# A minibinder for pheromone-binding protein-related protein 3

The surface this binder covers is mostly helical and rich in methionine and leucine, with phenylalanines supplied by a loop near the end of the chain. It belongs to pheromone-binding protein-related protein 3 from Blattodea.

Target sequence: MLQFLTATAIFFVGTALAGSPLDKLDDDTKEMMKMLHDTCVDQTGVQESQIDSARHGEFTEDDHFKDYLGCVYQQTGALSEDGVADYDTIIGMLPELLADRGGKMITKCKHVKENSAAATAFELNKCLYKADPEFFFIF

Starting minibinder, 74 residues: NDEEELRKLQELARSLERKLEETLRQIQEVPDSGDDSGDANDYKADLMIIYQIYLAMYFFLQNRIAQVRARIAQ

Predicted complex (target, then binder):
């Protein structure tokens, strides 16, 4: 049961925000989000300005930024340690409330496969943003 | 120390499980709007984003818990 939740959550995190839902998150959740963010910034040396641009759909062709996305996607289980996503399994495991909107996003992007976790995460991030920019979030 | 970090992470993970259940219930309780562009649709989309954040954080915590347990076992 837990492994089913594991595969489905991560492809759908996104928003371009007016009246951000982030304002409704409690302090514990914001602390956890900061832990993930800081972990991956520290590991990759990405500039915060590149992350901020990406929240608005501007995805810099920069190796540190790609490494950041790879880190986040692996830390949250979207990509395996080998940098691979099993799109058919992920789609099949979606909770019913996410199955329509989320399944459509992933289906448009399930052909994304590159030769590293960073490259895969970067191209997948761009594809998901284009598929549903209002249902898009970057940590 | 690692034992205290593990205890905190496990408590946070249990808190996220409850948040996931509550948020799912809230999404299911939002009535379908007769107004397709209405505030109810925006509210439901916001709840779905919050649900996804909780799920991503739950996963992150489980990975962190596994790492801390490995350090303790050394």
């Amino acid at each position: 049961m837990l492994q089913f939740l594991t595969a489905t959550a991560i492809f759908f995190v996104g928003t371009a925000l007016a009246g951000s839902p982030l304002d409704k998150l409690d302090d514990d959740t914001k602390e956890m989000m900061k832990m993930l963010h800081d972990t991956c910034v520290d590991q990759t040396g990405v500039q915060e300005s590149q992350i901020d641009s990406a929240r608005h759909g501007e995805f810099t062709e920069d190796d540190h930024f790609k490494d950041y996305l790879g880190c986040v996607y692996q830390q949250t289980g979207a990509l395996s340690e080998d940098g691979v996503a099993d799109y058919d399994t992920i789609i099949g495991m979606l909770p019913e409330l996410l199955a329509d909107r989320g399944g459509k996003m992933i289906t448009k992007c399930k052909h994304v496969k590159e030769n590293s976790a960073a490259a895969t995460a970067f191209e997948l991030n761009k594809c998901l943003y284009k598929a549903d920019p209002e249902f898009f979030f970057i940590f | 120390n690692d034992e205290e970090e593990l205890r905190k992470l496990q408590e946070l993970a249990r808190s996220l499980e409850r948040k996931l259940e509550e948020t799912l219930r809230q999404i299911q309780e939002v009535p379908d709007s007769g107004d397709d562009s209405g505030d109810a649709n925006d509210y439901k989309a916001d709840l779905m984003i919050i649900y996804q954040i909780y799920l991503a954080m739950y996963f992150f915590l489980q990975n962190r818990i596994a790492q801390v347990r490995a350090r303790i076992a050394q």

All structures and outcomes here are computed predictions, not measurements. Each design makes substitutions in the parent, the best binder so far, and replaces it only by ranking better.

## 1. Y58→L

Binder Y58, in helix 2, has no steady target contact. Does the Y58→L design retain less affinity than the parent?

Prediction: No, it retains about the same. L58 reaches target T6, while binder N63 loses its hydrogen bond to the backbone of target Q75. These changes may offset each other.

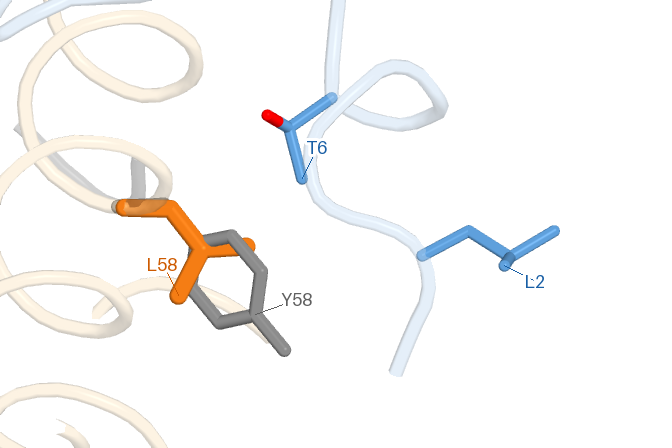
Y58→L near target L2 and T6, with the old side chain gray, the new one orange and target residues blue. Throughout, dashed lines are the polar contacts of just the one model drawn; the text follows the consensus of the predictions, so the two can differ.

## 2. D46→M/I53→D

In helix 2, binder D46 touches target P21, and I53 lies against target L25, M33 and F137. Does D46→M/I53→D weaken binding?

Prediction: Yes, severely. The binder can no longer be placed reliably. Burying a charge at 53 is a plausible cause, though neither substitution is tested alone.

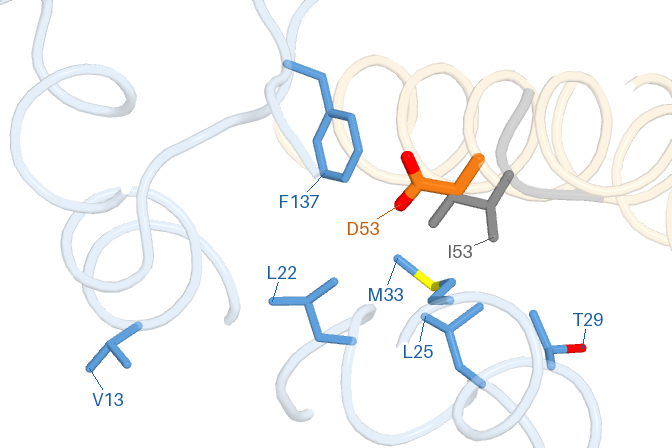
I53→D among target L25, M33 and F137.

## 3. Q52→W/I53→F

Binder Q52 touches target F12, and I53 meets target L25, M33 and F137. Is Q52→W/I53→F tolerated without loss of affinity?

Prediction: No, affinity is lost. W52 reaches a patch including target L98 and F135, and F53 adds target L22, T29 and F139, but binder I50 and F59 lose contacts. Two large rings may push the helix out of position.

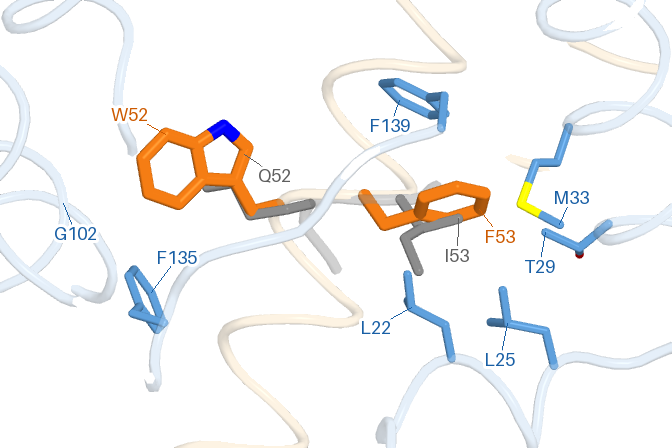
Q52→W/I53→F with target L22, M33, F135 and F139.

## 4. L12→M/A45→L

Binder L12, in helix 1, rests on target D28 and M32, while A45, in helix 2, grazes target R101 and F135. With L12→M/A45→L, does the binder hold on any differently?

Prediction: Yes, it holds on better and becomes the parent. M12 keeps target M32, L45 settles against target E134 and F135, and binder M48 gains target R101. Leucine may fill space that alanine leaves empty, but either substitution could be responsible.

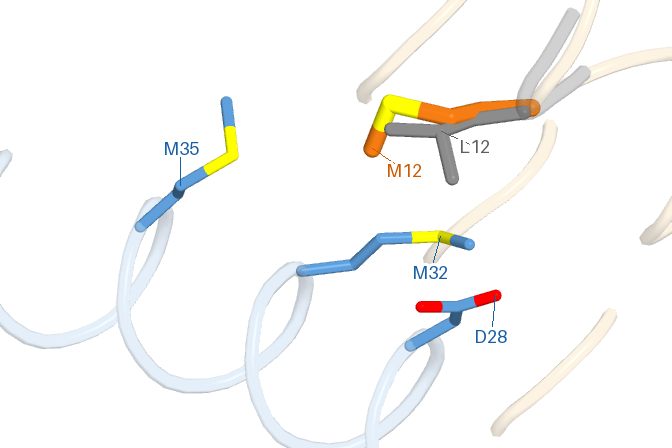
L12→M beside target D28, M32 and M35.

## 5. I49→M/M57→W

In helix 2, binder I49 contacts target P21 and F135, and M57 sits among target M32, M33, L36 and F139. What does I49→M/M57→W do to complex formation?

Prediction: Complex formation is strongly disfavored, and no reliable arrangement emerges. Tryptophan is probably too large for this pocket, although M49 may contribute.

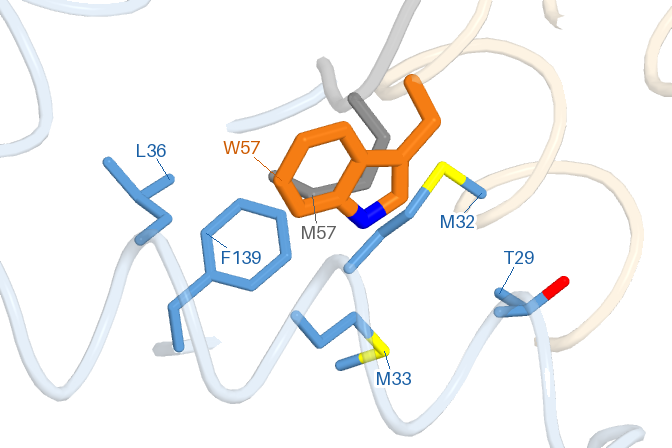
M57→W among target M32, M33, L36 and F139.

## 6. M57→L

Binder M57 occupies the pocket lined by target M32, M33, L36 and F139. Does the M57→L design retain less affinity than the parent?

Prediction: No, it holds more and becomes the parent. L57 touches the same residues, while binder M12 gains target M35 and binder Y51 gains target L97. Binder L24 and Q28 lose contacts. Less flexible than methionine, leucine may fill the pocket at a smaller entropic cost.

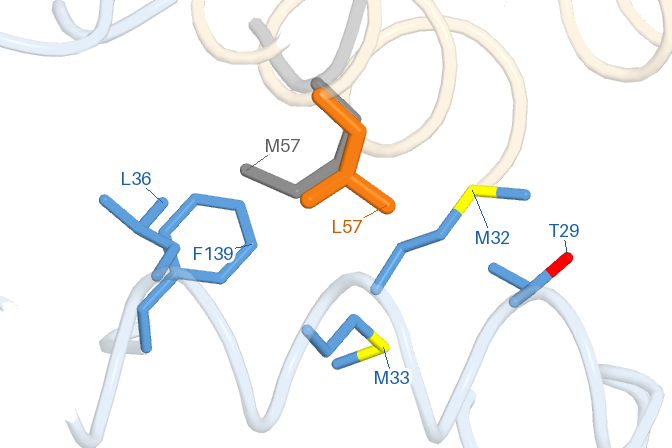
M57→L with target M32, M33, L36 and F139.

## 7. F59→M/N63→I

In helix 2, binder F59 leans on target T76, and N63 hydrogen-bonds to the backbone of target Q75. Does F59→M/N63→I weaken binding?

Prediction: No, binding looks unaffected. Both new side chains touch target T76, and M59 also reaches target M93. Added nonpolar contact may compensate for the missing hydrogen bond.

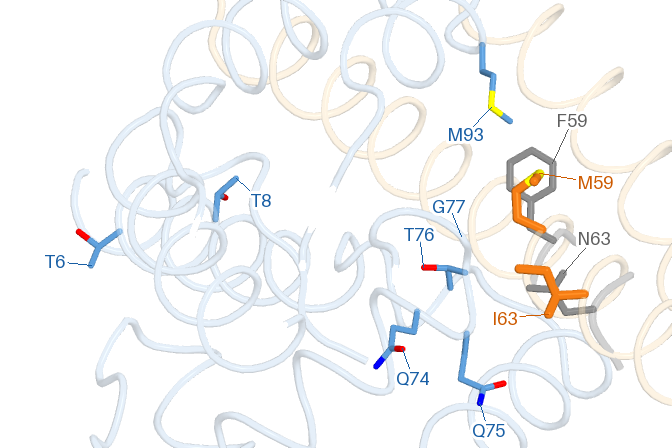
F59→M/N63→I near target Q75, T76 and M93.

## 8. I53→V/L55→I

Binder I53 meets target M33, F137 and F139, and L55 touches target T8. Is I53→V/L55→I tolerated without loss of affinity?

Prediction: Yes, with affinity about unchanged. V53 keeps target M33 and F137, while I55 meets target P95. Valine, branched and nonpolar like isoleucine, seems to preserve enough packing.

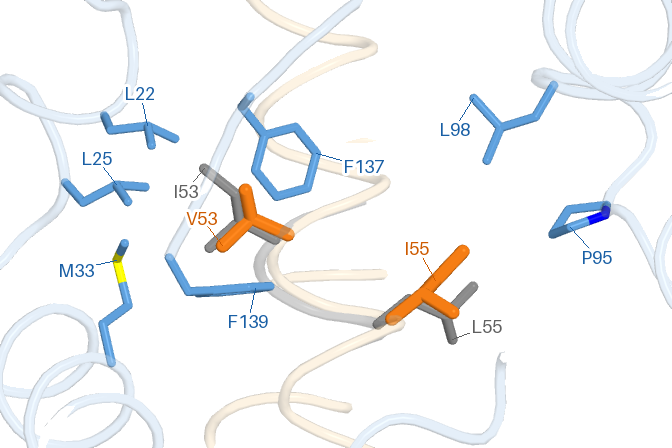
I53→V/L55→I with target M33, P95, F137 and F139.

## 9. L45→F/F60→L

Binder L45 touches target F135, and F60, farther along helix 2, covers target M35, L36 and Q75. If we swap in L45→F/F60→L, does the binder's hold change?

Prediction: Yes, it loosens. F45 adds target R101 and E134, while L60 trades target M35 for T76. Uncovering M35 may outweigh the gains, but this pair alone cannot separate the effects.

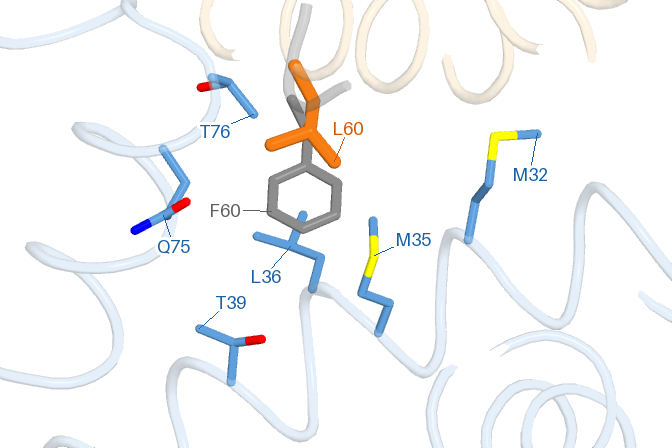
F60→L beside target M35, L36, Q75 and T76.

## 10. F60→L

The parent's F60 spans target M35, L36 and Q75. How does F60→L alone affect complex formation?

Prediction: Complex formation is disfavored. L60 touches target Q75 and T76 but misses M35 and L36, and binder M12 also loses M35. The ring's breadth probably lets it bridge two target helices in a way leucine cannot match.

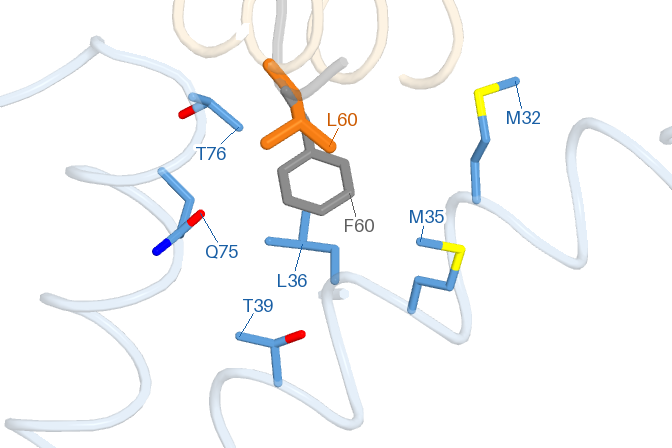
F60→L with target M35, L36, Q75 and T76.

## 11. L61→I

Binder L61 only brushes target M32 and M35. Does the L61→I design retain less affinity than the parent?

Prediction: No, it retains about the same. I61 skims the same methionines, suggesting that branching matters little at this edge of the interface.

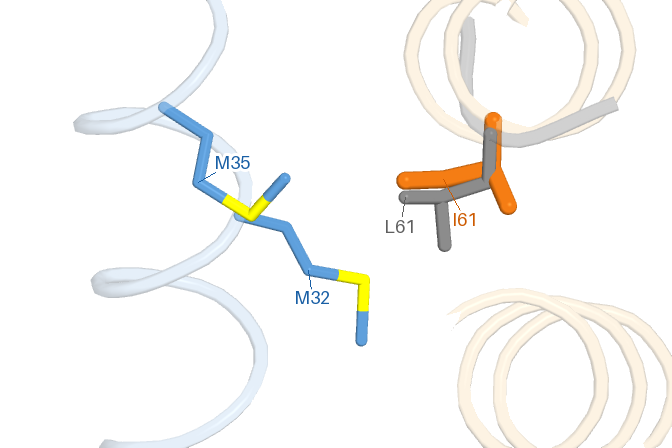
L61→I near target M32 and M35.

## 12. Y51→F

Binder Y51, in helix 2, lies against target P95, L97 and L98. Does Y51→F weaken binding?

Prediction: No, binding looks unaffected. F51 loses target L97 but keeps P95 and L98. Against this nonpolar patch, the hydroxyl appears dispensable.

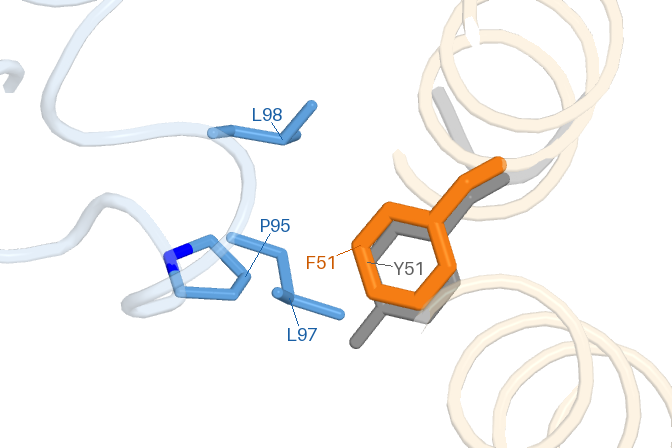
Y51→F beside target P95, L97 and L98.

## 13. A56→Y/L61→R

Binder A56 nestles against target T76 and F139, while L61 grazes target M32 and M35. Is A56→Y/L61→R tolerated without loss of affinity?

Prediction: No, affinity is lost. Y56 keeps alanine's partners and R61 rests on target M32, but binder M12 loses target M35. Crowding by tyrosine or a charge beside the methionines could explain the drop.

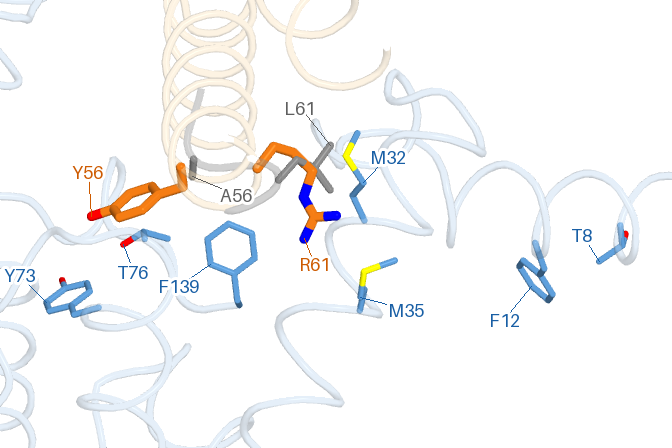
A56→Y/L61→R with target M32, M35, T76 and F139.

## 14. L57→Y/F59→L

Binder L57 sits among target M32, M33, L36 and F139, and F59 touches target T76. With L57→Y/F59→L, does the binder hold on any differently?

Prediction: Yes, it loses much of its hold. Y57 keeps the same neighbors and L59 shifts to target M93, so the contacts explain little. A bulky ring with a polar tip may fit the pocket poorly.

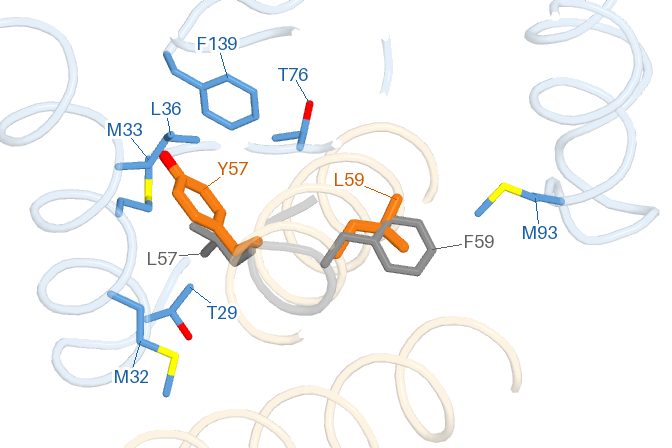
L57→Y/F59→L with target M32, M33, L36, T76 and M93.

## 15. A56→I/F59→V

Binder A56 and F59 both touch target T76, and A56 also meets target F139. What does A56→I/F59→V do to complex formation?

Prediction: Complex formation is essentially unaffected. I56 adds target A9 and I10, and V59 adds target T6. Binder L24 and M48 lose target L97 and L98, respectively, perhaps canceling any benefit.

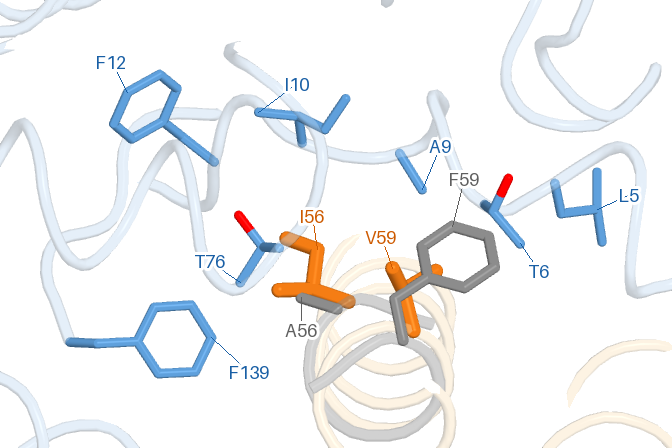
A56→I/F59→V near target T6, A9, I10, T76 and F139.

## 16. P31→E/Q52→M

Binder P31, in helix 1, has no lasting target contact. Binder Q52 touches target F11 and F135 and hydrogen-bonds to the F11 backbone. Does the P31→E/Q52→M design retain less affinity than the parent?

Prediction: No, it holds more and becomes the parent. M52 lies among target L94, L98 and F135, while E31 only brushes target L97. Methionine plausibly suits this greasy patch better than glutamine, though replacing proline may also help.

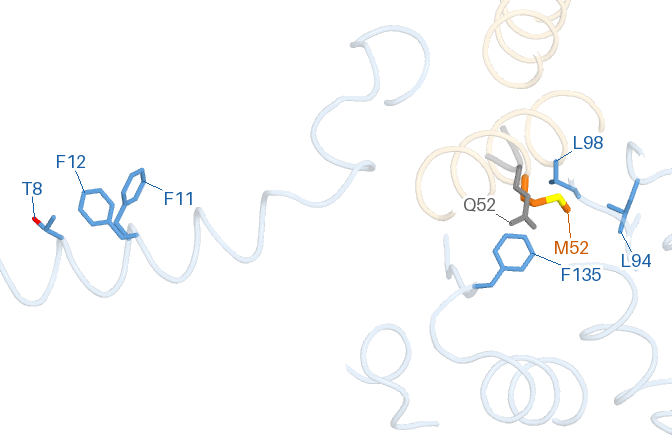
Q52→M with target F11, L94, L98 and F135.

## 17. L57→K

Binder L57 is surrounded by target M32, M33, L36 and F139. Does L57→K weaken binding?

Prediction: Yes, greatly. K57 hydrogen-bonds to target T29 and keeps M32 but leaves the rest of the pocket. Binder M12 and L16 also lose target M32. The charge probably avoids burial, leaving the pocket unfilled.

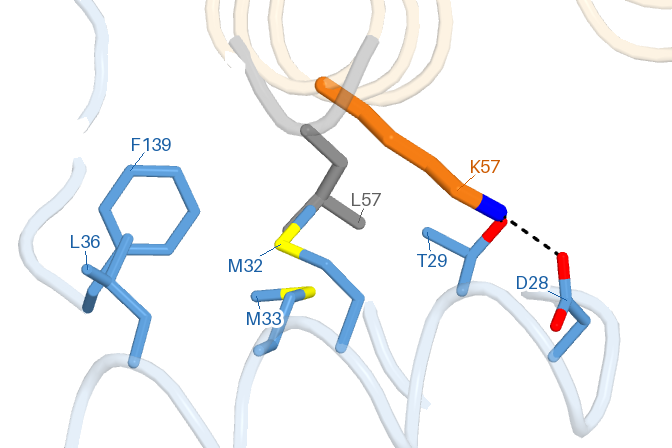
L57→K with target T29, M32, M33, L36 and F139.

## 18. I49→H/I53→Q

Binder I49 rests on target F135, and I53 on target M33, F137 and F139. Is I49→H/I53→Q tolerated without loss of affinity?

Prediction: No, affinity is lost. H49 keeps target F135 and hydrogen-bonds to the backbone of target E134, but Q53 retains only target M33. The new bond seems insufficient to replace packing against the phenylalanines.

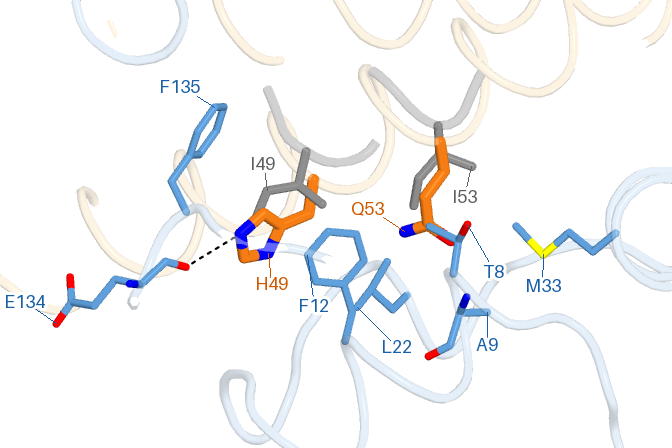
I49→H/I53→Q near target M33, E134 and F135.

## What this target wants from a binder

The best overall is design 16, which carries L12→M/P31→E/A45→L/Q52→M/M57→L. Its interface is confidently modeled, and it is predicted to bind far better than the start.

Final sequence: NDEEELRKLQEMARSLERKLEETLRQIQEVEDSGDDSGDANDYKLDLMIIYMIYLALYFFLQNRIAQVRARIAQ

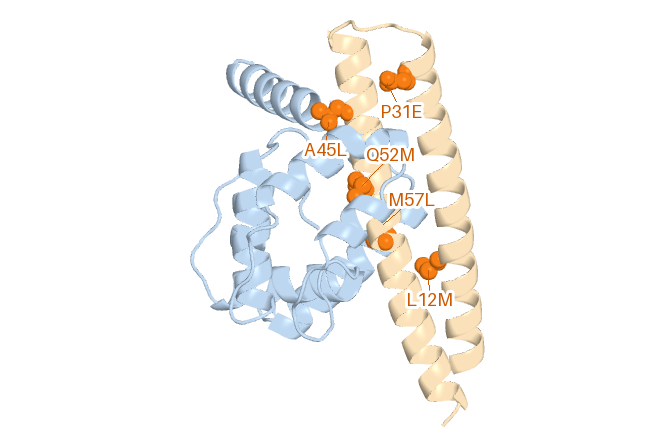
The final complex, with the target pale blue, the binder pale orange and side chains that differ from the start as orange spheres.

The predictions favor a closely fitted nonpolar face on helix 2. The clearest preferences, each tested alone, are leucine at 57, in the pocket of target M32, M33, L36 and F139, and phenylalanine at 60, across target M35, L36 and Q75.

Paired substitutions suggest isoleucine or valine at 53, methionine at 52 and leucine at 45, all facing the target's phenylalanine-rich loop alongside binder M48 and I49. From helix 1, M12 and L16 cover target M32, L24 and I27 meet target L97, and K19 forms a salt bridge with target D26. Binder positions 51, 55, 58, 59, 61 and 63 appear to accept some nonpolar alternatives.

The predictions disfavor charge at 57 and shrinking 60 to leucine. Less certainly, they disfavor large rings at 53, 56 or 57 and polar side chains at 53. An extra contact or hydrogen bond is unlikely to make up for a poorly fitted hydrophobic core.